The target is an Lrp/AsnC ligand binding domain-containing protein from Paracoccaceae.

Target sequence: MQTVFVQIRCKPGTTYDVAFNIVLKEIHAELYSTSGEYDLLVKLIIPEGEDIGRYINERLCDVPGIERTLTTLTFKAF

Starting binder sequence: SLLELADTGTPAGIEAWQRLLLESVMTAQDLRRNGKTSSRAFAEAREAIRRLVAIGDKYPEISDAAQRVKDSIPELLN

Structure prediction before any mutation:
């Protein structure tokens, strides 16, 4: 399993709708609201052998209100 | 109480409703994933979801979100 973090910037007024769609689809291992350029931080746990970009896109592409994402890969937890 | 505020139909009440619903659903999902479906905490989270859905049905601004809970996670309501 591989841990990936996705920061999501949402259209104004849509942050709860975006978060709610993520939660109802159970996409996340963890989900947080954040300050700064992005509104949400999602932790995903991705099965080994998956194409990470495709895995994320398949799960987020139909969620309305997402303006931008930034994906951060992880290699080791210390 | 925050639940009383959630049942007002005011802008502050709608925000409280959205926050409480999201937190309650995430709590129930987390407990289910950890095998704690017999716990008092799980029963309390499910009861909170039921009450929030009933509140949501009353107000046009949030009734669609209440319906999506009923459609997407009926197992948490039963």
């Amino acid at each position: 399993m591989q841990t990936v973090f996705v920061q999501i910037r949402c259209k104004p007024g849509t942050t709860y709708d975006v978060a709610f769609n993520i939660v109802l689809k159970e996409i996340h291992a963890e989900l947080y609201s954040t300050s700064g350029e992005y509104d949400l931080l999602v932790k995903l746990i991705i099965p080994e052998g998956e194409d990470i970009g495709r895995y994320i896109n398949e799960r987020l592409c139909d969620v309305p209100g997402i303006e931008r994402t930034l994906t951060t890969l992880t290699f080791k937890a210390f | 109480s925050l639940l009383e505020l959630a049942d007002t139909g005011t802008p502050a009440g709608i925000e409280a409703w959205q926050r409480l619903l999201l937190e309650s659903v995430m709590t129930a999902q987390d407990l289910r994933r950890n095998g704690k479906t017999s716990s008092r905490a799980f029963a309390e989270a499910r009861e909170a979801i039921r009450r929030l859905v009933a509140i949501g049905d009353k107000y046009p601004e949030i009734s669609d979100a209440a319906q999506r809970v009923k459609d997407s996670i009926p197992e948490l309501l039963n």

Every structure and effect described here comes from computer prediction, not from measurement.

## Round 1: position 22

What happens when the binder's second helix takes the edit leucine 22 to tyrosine?

Prediction: Affinity is far lower, and the starting design remains the reference. Leu22 nestles against the target's Tyr16, Ala19, Phe20 and Val23, while the variant cannot be placed with confidence. This largely nonpolar patch probably suits a branched aliphatic side chain better than a long, rigid ring with a polar tip.

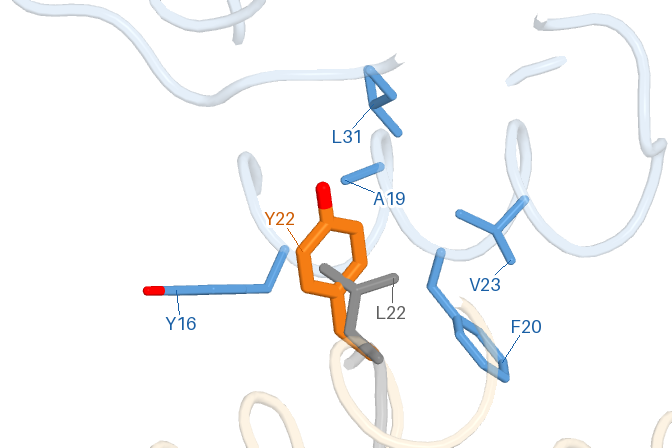
Leucine 22 to tyrosine beside target Tyr16, Ala19, Phe20 and Val23, with the old side chain gray, the new one orange and the target blue. Throughout, dashed lines are the polar contacts of just the one model drawn; only those that persist from model to model count as bonds in the text.

## Round 2: positions 18, 29 and 68

How does the binder fare with glutamine 18 to valine, glutamine 29 to asparagine and arginine 68 to serine?

Prediction: Affinity falls well below the reference, and no reliable complex emerges. Gln18 lies against target Tyr16, Gln29 hydrogen bonds to the backbone of target Val23, and Arg68, in the fourth helix, covers target Leu24. Each replacement is shorter and may fail to reach its partner.

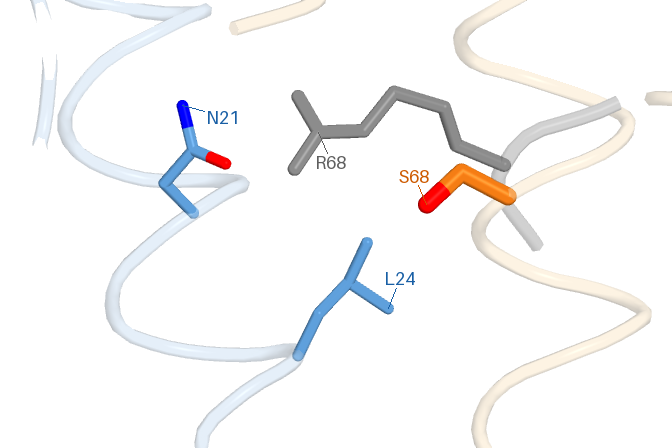
Arginine 68 to serine, laid onto the earlier pose, near target Asn21 and Leu24.

## Round 3: positions 18, 26 and 72

What about glutamine 18 to arginine, methionine 26 to aspartate and serine 72 to aspartate?

Prediction: Affinity is lower, so the reference stands. Arg18 still rests on target Tyr16. Position 26 trades packing on target Val23 for a hydrogen bond to His28, and Asp72 only grazes target Leu24, which the serine lay against. Binder Leu22 also loses Phe20, and Gln29 loses its backbone bond. The new polar contact apparently cannot repay these losses.

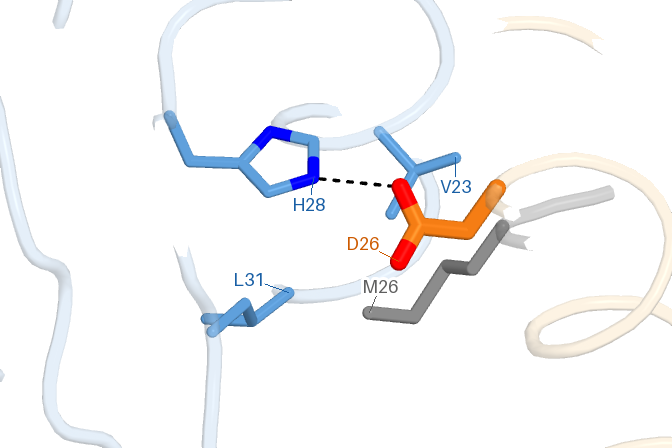
Methionine 26 to aspartate near target Val23, His28 and Leu31.

## Round 4: positions 22, 26 and 33

Where do leucine 22 to arginine, methionine 26 to arginine and arginine 33 to lysine take the design?

Prediction: They give much lower affinity and an uncertain binding mode. Leu22 and Met26 both cover target Val23, and charges there would be costly to shield from water. Lysine could in principle keep Arg33's salt bridge to target Glu26, making the new arginines the likelier cause.

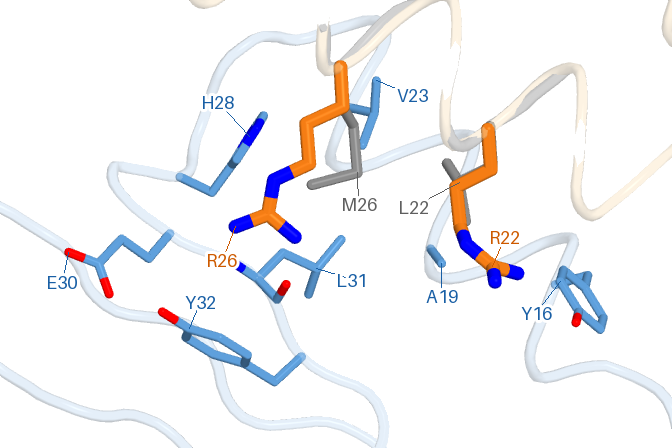
Leucine 22 and methionine 26 to arginine, laid onto the earlier pose, near target Tyr16, Val23 and Leu31.

## Round 5: positions 21, 33 and 72

What follows from leucine 21 to lysine, arginine 33 to glutamine and serine 72 to arginine?

Prediction: Affinity drops sharply, with no dependable placement on the target. Lysine brings a charge to where Leu21 meets target Phe20, and neutral glutamine cannot form a salt bridge with target Glu26. Arginine is also far larger than the serine beside target Leu24. This round cannot separate those effects.

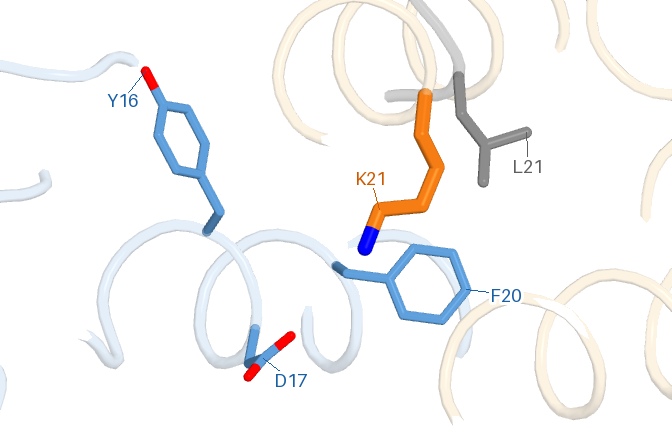
Leucine 21 to lysine near target Tyr16, Asp17 and Phe20.

## Round 6: positions 21, 22 and 33

How do three aromatic edits perform: leucine 21 to phenylalanine, leucine 22 to phenylalanine and arginine 33 to tryptophan?

Prediction: Affinity is far lower and the pose is unresolved. Both leucines touch target Phe20, where rings would preserve nonpolar character but might crowd the fit. Tryptophan also removes a charge that pairs with target Glu26.

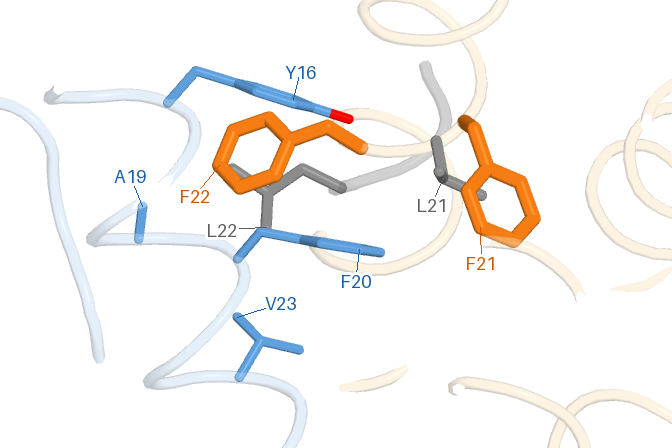
Leucines 21 and 22 to phenylalanine beside target Tyr16, Ala19, Phe20 and Val23.

## Round 7: positions 21, 22 and 29

What is the effect of leucine 21 to methionine, leucine 22 to lysine and glutamine 29 to isoleucine?

Prediction: Affinity is lower than the reference's, and the complex is uncertain. Methionine is a mild substitute beside target Phe20. More suspect are Lys22, a charge in the nonpolar patch, and Ile29, whose side chain cannot hydrogen bond to the backbone of target Val23.

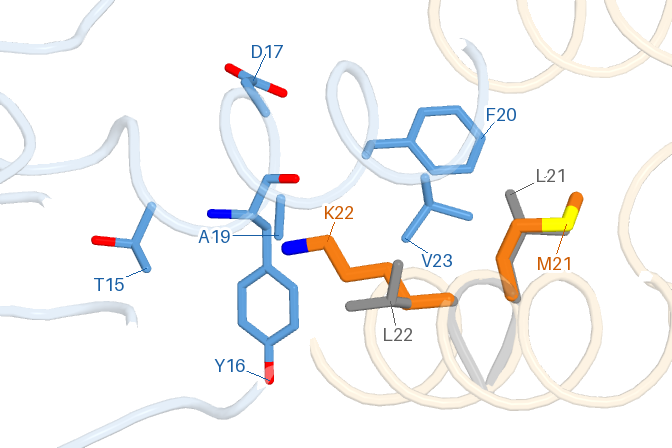
Leucine 22 to lysine and leucine 21 to methionine, laid onto the earlier pose, near target Tyr16, Phe20 and Val23.

## Round 8: positions 29, 69 and 73

Which way does the design move with glutamine 29 to arginine, valine 69 to isoleucine and isoleucine 73 to leucine?

Prediction: Affinity is much lower, and no convincing pose is found. Val69 has no lasting target contact, and Ile73, in the binder's final loop, touches target Leu24. Both edits are conservative, so suspicion falls on arginine, which may be too long for Gln29's place between target Val23 and Glu26.

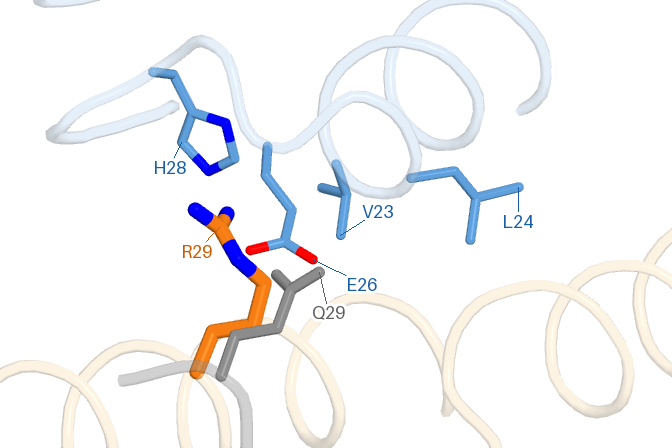
Glutamine 29 to arginine near target Val23, Leu24, Glu26 and His28.

## Round 9: positions 19, 68 and 72

What do arginine 19 to phenylalanine, arginine 68 to isoleucine and serine 72 to tyrosine do?

Prediction: The variant has far lower affinity and no trustworthy pose. Arg19 leans on target Tyr16, while Arg68 and Ser72 flank target Leu24. Arginine can pack with its stem while its charge stays in water, which may suit these sites better than a wholly nonpolar side chain.

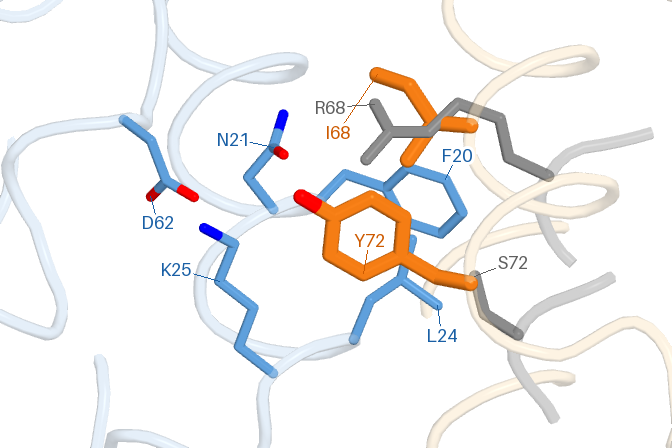
Arginine 68 to isoleucine and serine 72 to tyrosine near target Phe20, Asn21, Leu24 and Lys25.

## Round 10: positions 19, 68 and 72

And with arginine 19 to leucine, arginine 68 to tyrosine and serine 72 to isoleucine?

Prediction: Again affinity is far lower, with the binder's placement in doubt. The same contacts with target Tyr16 and Leu24 are at stake. Together these rounds suggest that making this group of positions more hydrophobic does not improve the fit.

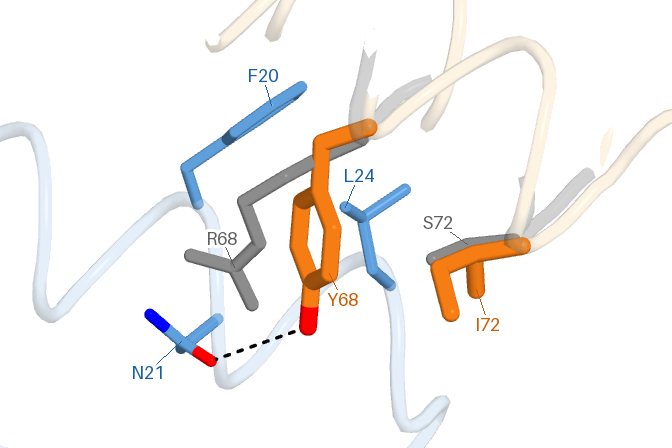
Arginine 68 to tyrosine and serine 72 to isoleucine near target Phe20, Asn21 and Leu24.

## Round 11: positions 33, 69 and 72

What comes of arginine 33 to serine, valine 69 to glutamate and serine 72 to alanine?

Prediction: Affinity ends up far below the reference, still the starting design, and the pose is unreliable. Serine gives up the salt bridge to target Glu26. Alanine is a small change beside target Leu24, but Glu69 puts a charge near that leucine and Phe20, which may add to the cost.

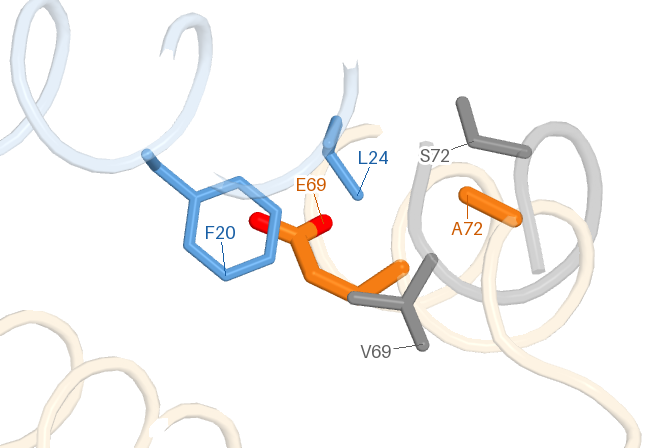
Valine 69 to glutamate and serine 72 to alanine near target Phe20 and Leu24.

## Round 12: position 14

What does isoleucine 14 to lysine, in the second helix, do alone?

Prediction: Affinity is higher, and this variant becomes the reference. Neither side chain touches the target consistently. Binder Gln18 exchanges packing on Tyr16 for a hydrogen bond to Asp17, Gln29 gains one to His28, and Arg33 now also packs against Glu26. The effect appears indirect, perhaps through how the helix sits.

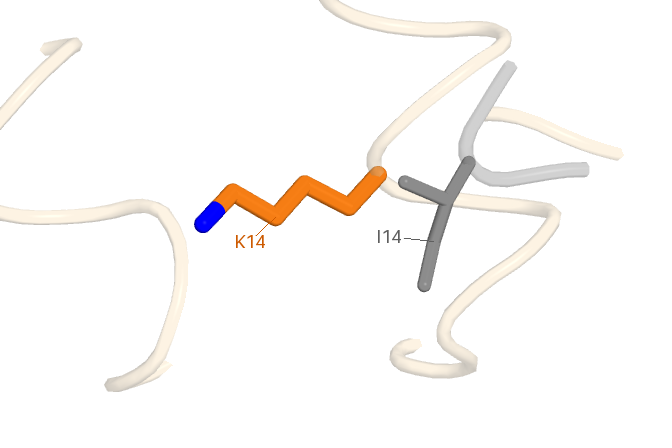
Isoleucine 14 to lysine, with no target residue close enough to draw.

## Round 13: positions 24, 62 and 72

How does the new reference respond to serine 24 to threonine, isoleucine 62 to leucine and serine 72 to arginine?

Prediction: Affinity is higher, and all three edits carry forward. Positions 24 and 62 make no regular target contact, while Arg72 keeps the serine's contact with target Leu24. Binder Gln18 returns from Asp17 to Tyr16, and Arg19 and Arg33 lose packing on Tyr16 and Glu26 respectively. These shifts do not clearly explain the gain. Arg72 also appeared in round 5, so its accompanying edits seem to matter.

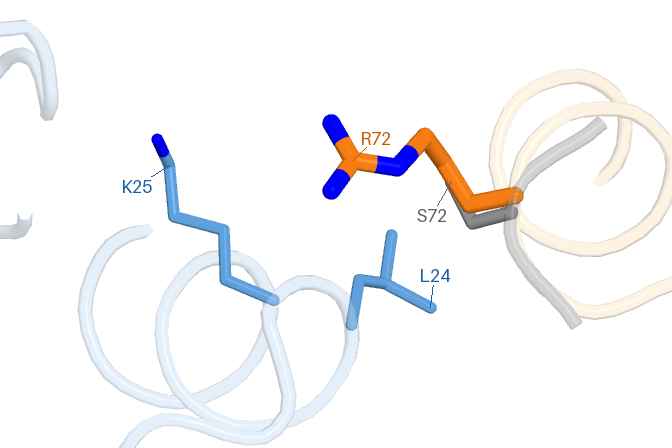
Serine 72 to arginine beside target Leu24 and Lys25.

## Round 14: positions 25, 60 and 69

What should we expect from valine 25 to tyrosine, proline 60 to glycine and valine 69 to leucine?

Prediction: Affinity is lower, leaving the reference unchanged. Tyr25 keeps the contact with target Val23, and loop position 60 stays off the interface. Val69 by now touches target Phe20, and leucine adds Leu24. Contacts appear at target Tyr16 and Asp17, but binder Leu21 loses Phe20, Ile73 loses Leu24, and Arg32 loses its salt bridge to Glu26. The larger side chains may shift the binder.

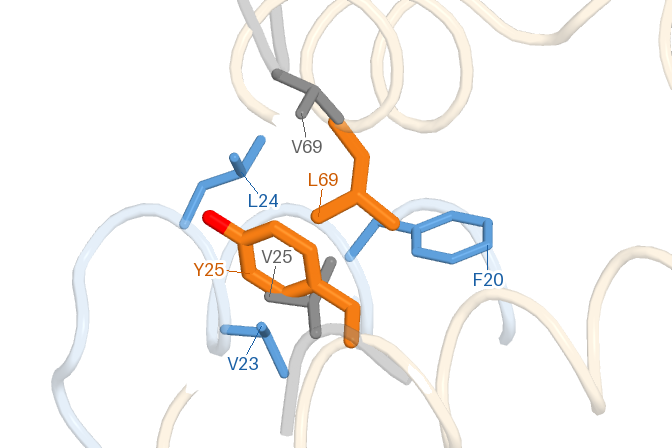
Valine 69 to leucine and valine 25 to tyrosine near target Phe20, Val23 and Leu24.

## Round 15: positions 29, 32 and 68

What if the edits are glutamine 29 to alanine, arginine 32 to alanine and arginine 68 to valine?

Prediction: Affinity is far lower, and no clear complex forms in the model. The alanines cannot supply Gln29's hydrogen bonds to target Val23 and His28 or Arg32's salt bridge to Glu26. Valine probably also lacks Arg68's reach across target Phe20 and Leu24.

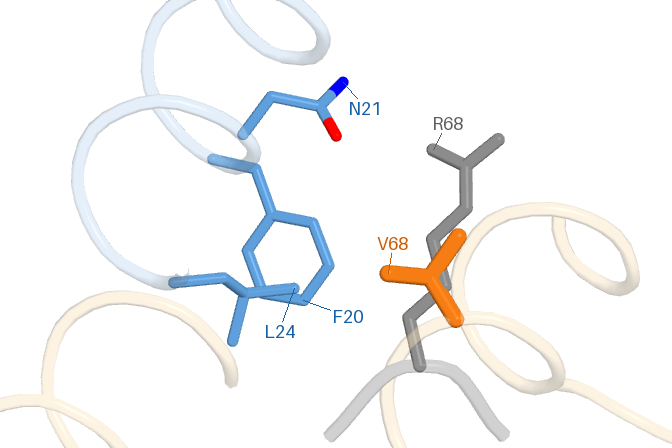
Arginine 68 to valine near target Phe20, Asn21 and Leu24.

## Round 16: positions 5, 40 and 54

What results from leucine 5 to alanine in the first helix, with arginine 40 to glutamate and alanine 54 to glutamate in the third?

Prediction: The trio gives higher affinity and joins the reference. None of these positions holds a target contact before or after, though binder Arg33 gains a hydrogen bond to the backbone of target Ala29. That bond may contribute, but the contacts do not show which edit brings it about.

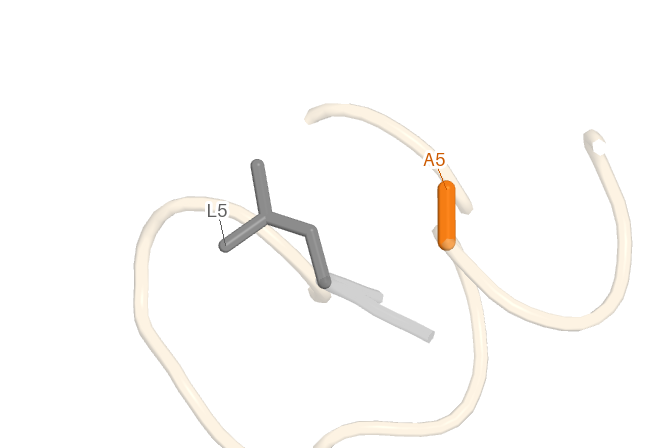
Leucine 5 to alanine, with no target residue near enough to show.

## Round 17: positions 25, 27 and 50

How do valine 25 to tyrosine, threonine 27 to alanine and arginine 50 to asparagine compare?

Prediction: Affinity is lower, and they are not kept. Only position 25 touches the target, at Val23 before and after. Binder Gln18 gains Phe20 but loses a backbone hydrogen bond with Tyr16, and Gln29 and Arg32 let go of Glu26. As in round 14, binder Arg19 gains Tyr16 and Ser63 gains Asp17. The repeated pattern suggests that Tyr25 tilts the binder away from Glu26.

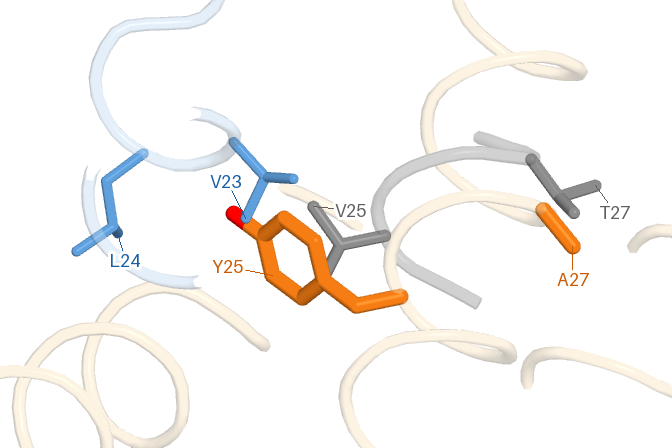
Valine 25 to tyrosine and threonine 27 to alanine near target Val23 and Leu24.

## Round 18: positions 19, 32 and 33

What happens with arginine 19 to valine, arginine 32 to threonine and arginine 33 to histidine?

Prediction: Affinity is much lower than the reference's. Val19 packs against target Tyr16, which the arginine only brushed, but both salt bridges to target Glu26 disappear. Thr32 makes no lasting contact, and His33 offers a hydrogen bond to Glu26 without arginine's bonds to the His28 and Ala29 backbone. Binder Gln18 also loses Tyr16, and Met26 loses Leu31. The missing charge pairs are a plausible main cause.

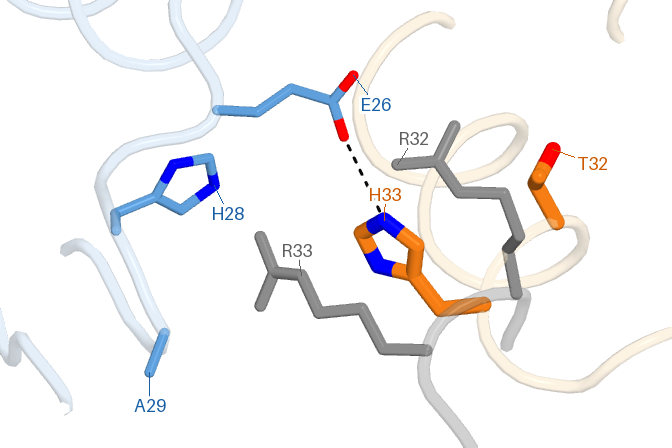
Arginine 33 to histidine and arginine 32 to threonine near target Glu26, His28 and Ala29.

## Round 19: positions 21, 32 and 68

What is the outcome of leucine 21 to lysine, arginine 32 to leucine and arginine 68 to isoleucine?

Prediction: Far lower affinity and a doubtful pose leave the reference in place. Lys21 sets a charge against target Phe20, Leu32 cannot pair with target Glu26, and Ile68 cannot make the hydrogen bond that Arg68 now offers target Asn21. Any of these could contribute.

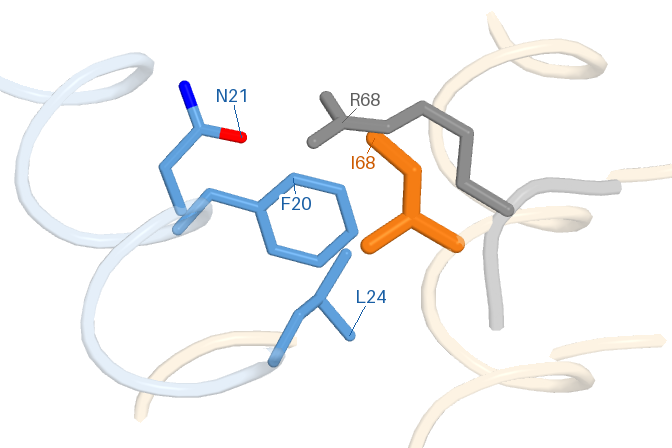
Arginine 68 to isoleucine, laid onto the earlier pose, near target Phe20, Asn21 and Leu24.

## What the predictions favor

The best design is the round 16 reference, which combines the edits of rounds 12, 13 and 16. Its predicted affinity is far higher than the start's, and its interface is modelled with confidence.

Final binder sequence: SLLEAADTGTPAGKEAWQRLLLETVMTAQDLRRNGKTSSEAFAEAREAIRRLVEIGDKYPELSDAAQRVKDRIPELLN

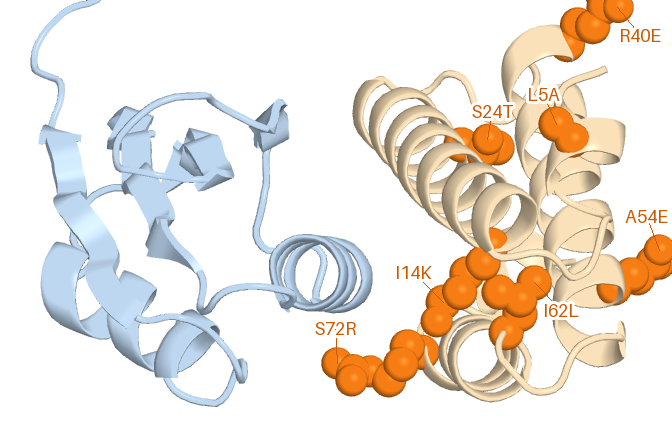
The final complex, with the target pale blue, the binder pale orange and side chains that differ from the start as orange spheres.

The predictions favor aliphatic side chains against the target helix bearing Tyr16, Ala19, Phe20 and Val23. Binder Leu22 sits at the center, supported by Leu21, Val25 and Met26, with Gln18 on Tyr16. From the binder's other contact region, Ala65 and Val69 meet Phe20, while Arg68, Arg72 and Ile73 surround Leu24.

Next to this patch, they favor long polar side chains. Binder Gln29 hydrogen bonds to the Val23 backbone and to His28, Arg68 hydrogen bonds to Asn21, and Arg32 and Arg33 pair with Glu26. Binder Glu75 also lies near Glu26, a possible repulsion that no round tests.

The gains in predicted affinity leave this core intact and come with edits outside the interface, apart from Arg72. Since most edits arrive in groups, the warning against tyrosine at position 22 is the firmest. More tentatively, the predictions favor avoiding rings or charges at 21 and 22, charges at 26 and tyrosine at 25, and keeping Gln29 and the arginines at 32, 33 and 68.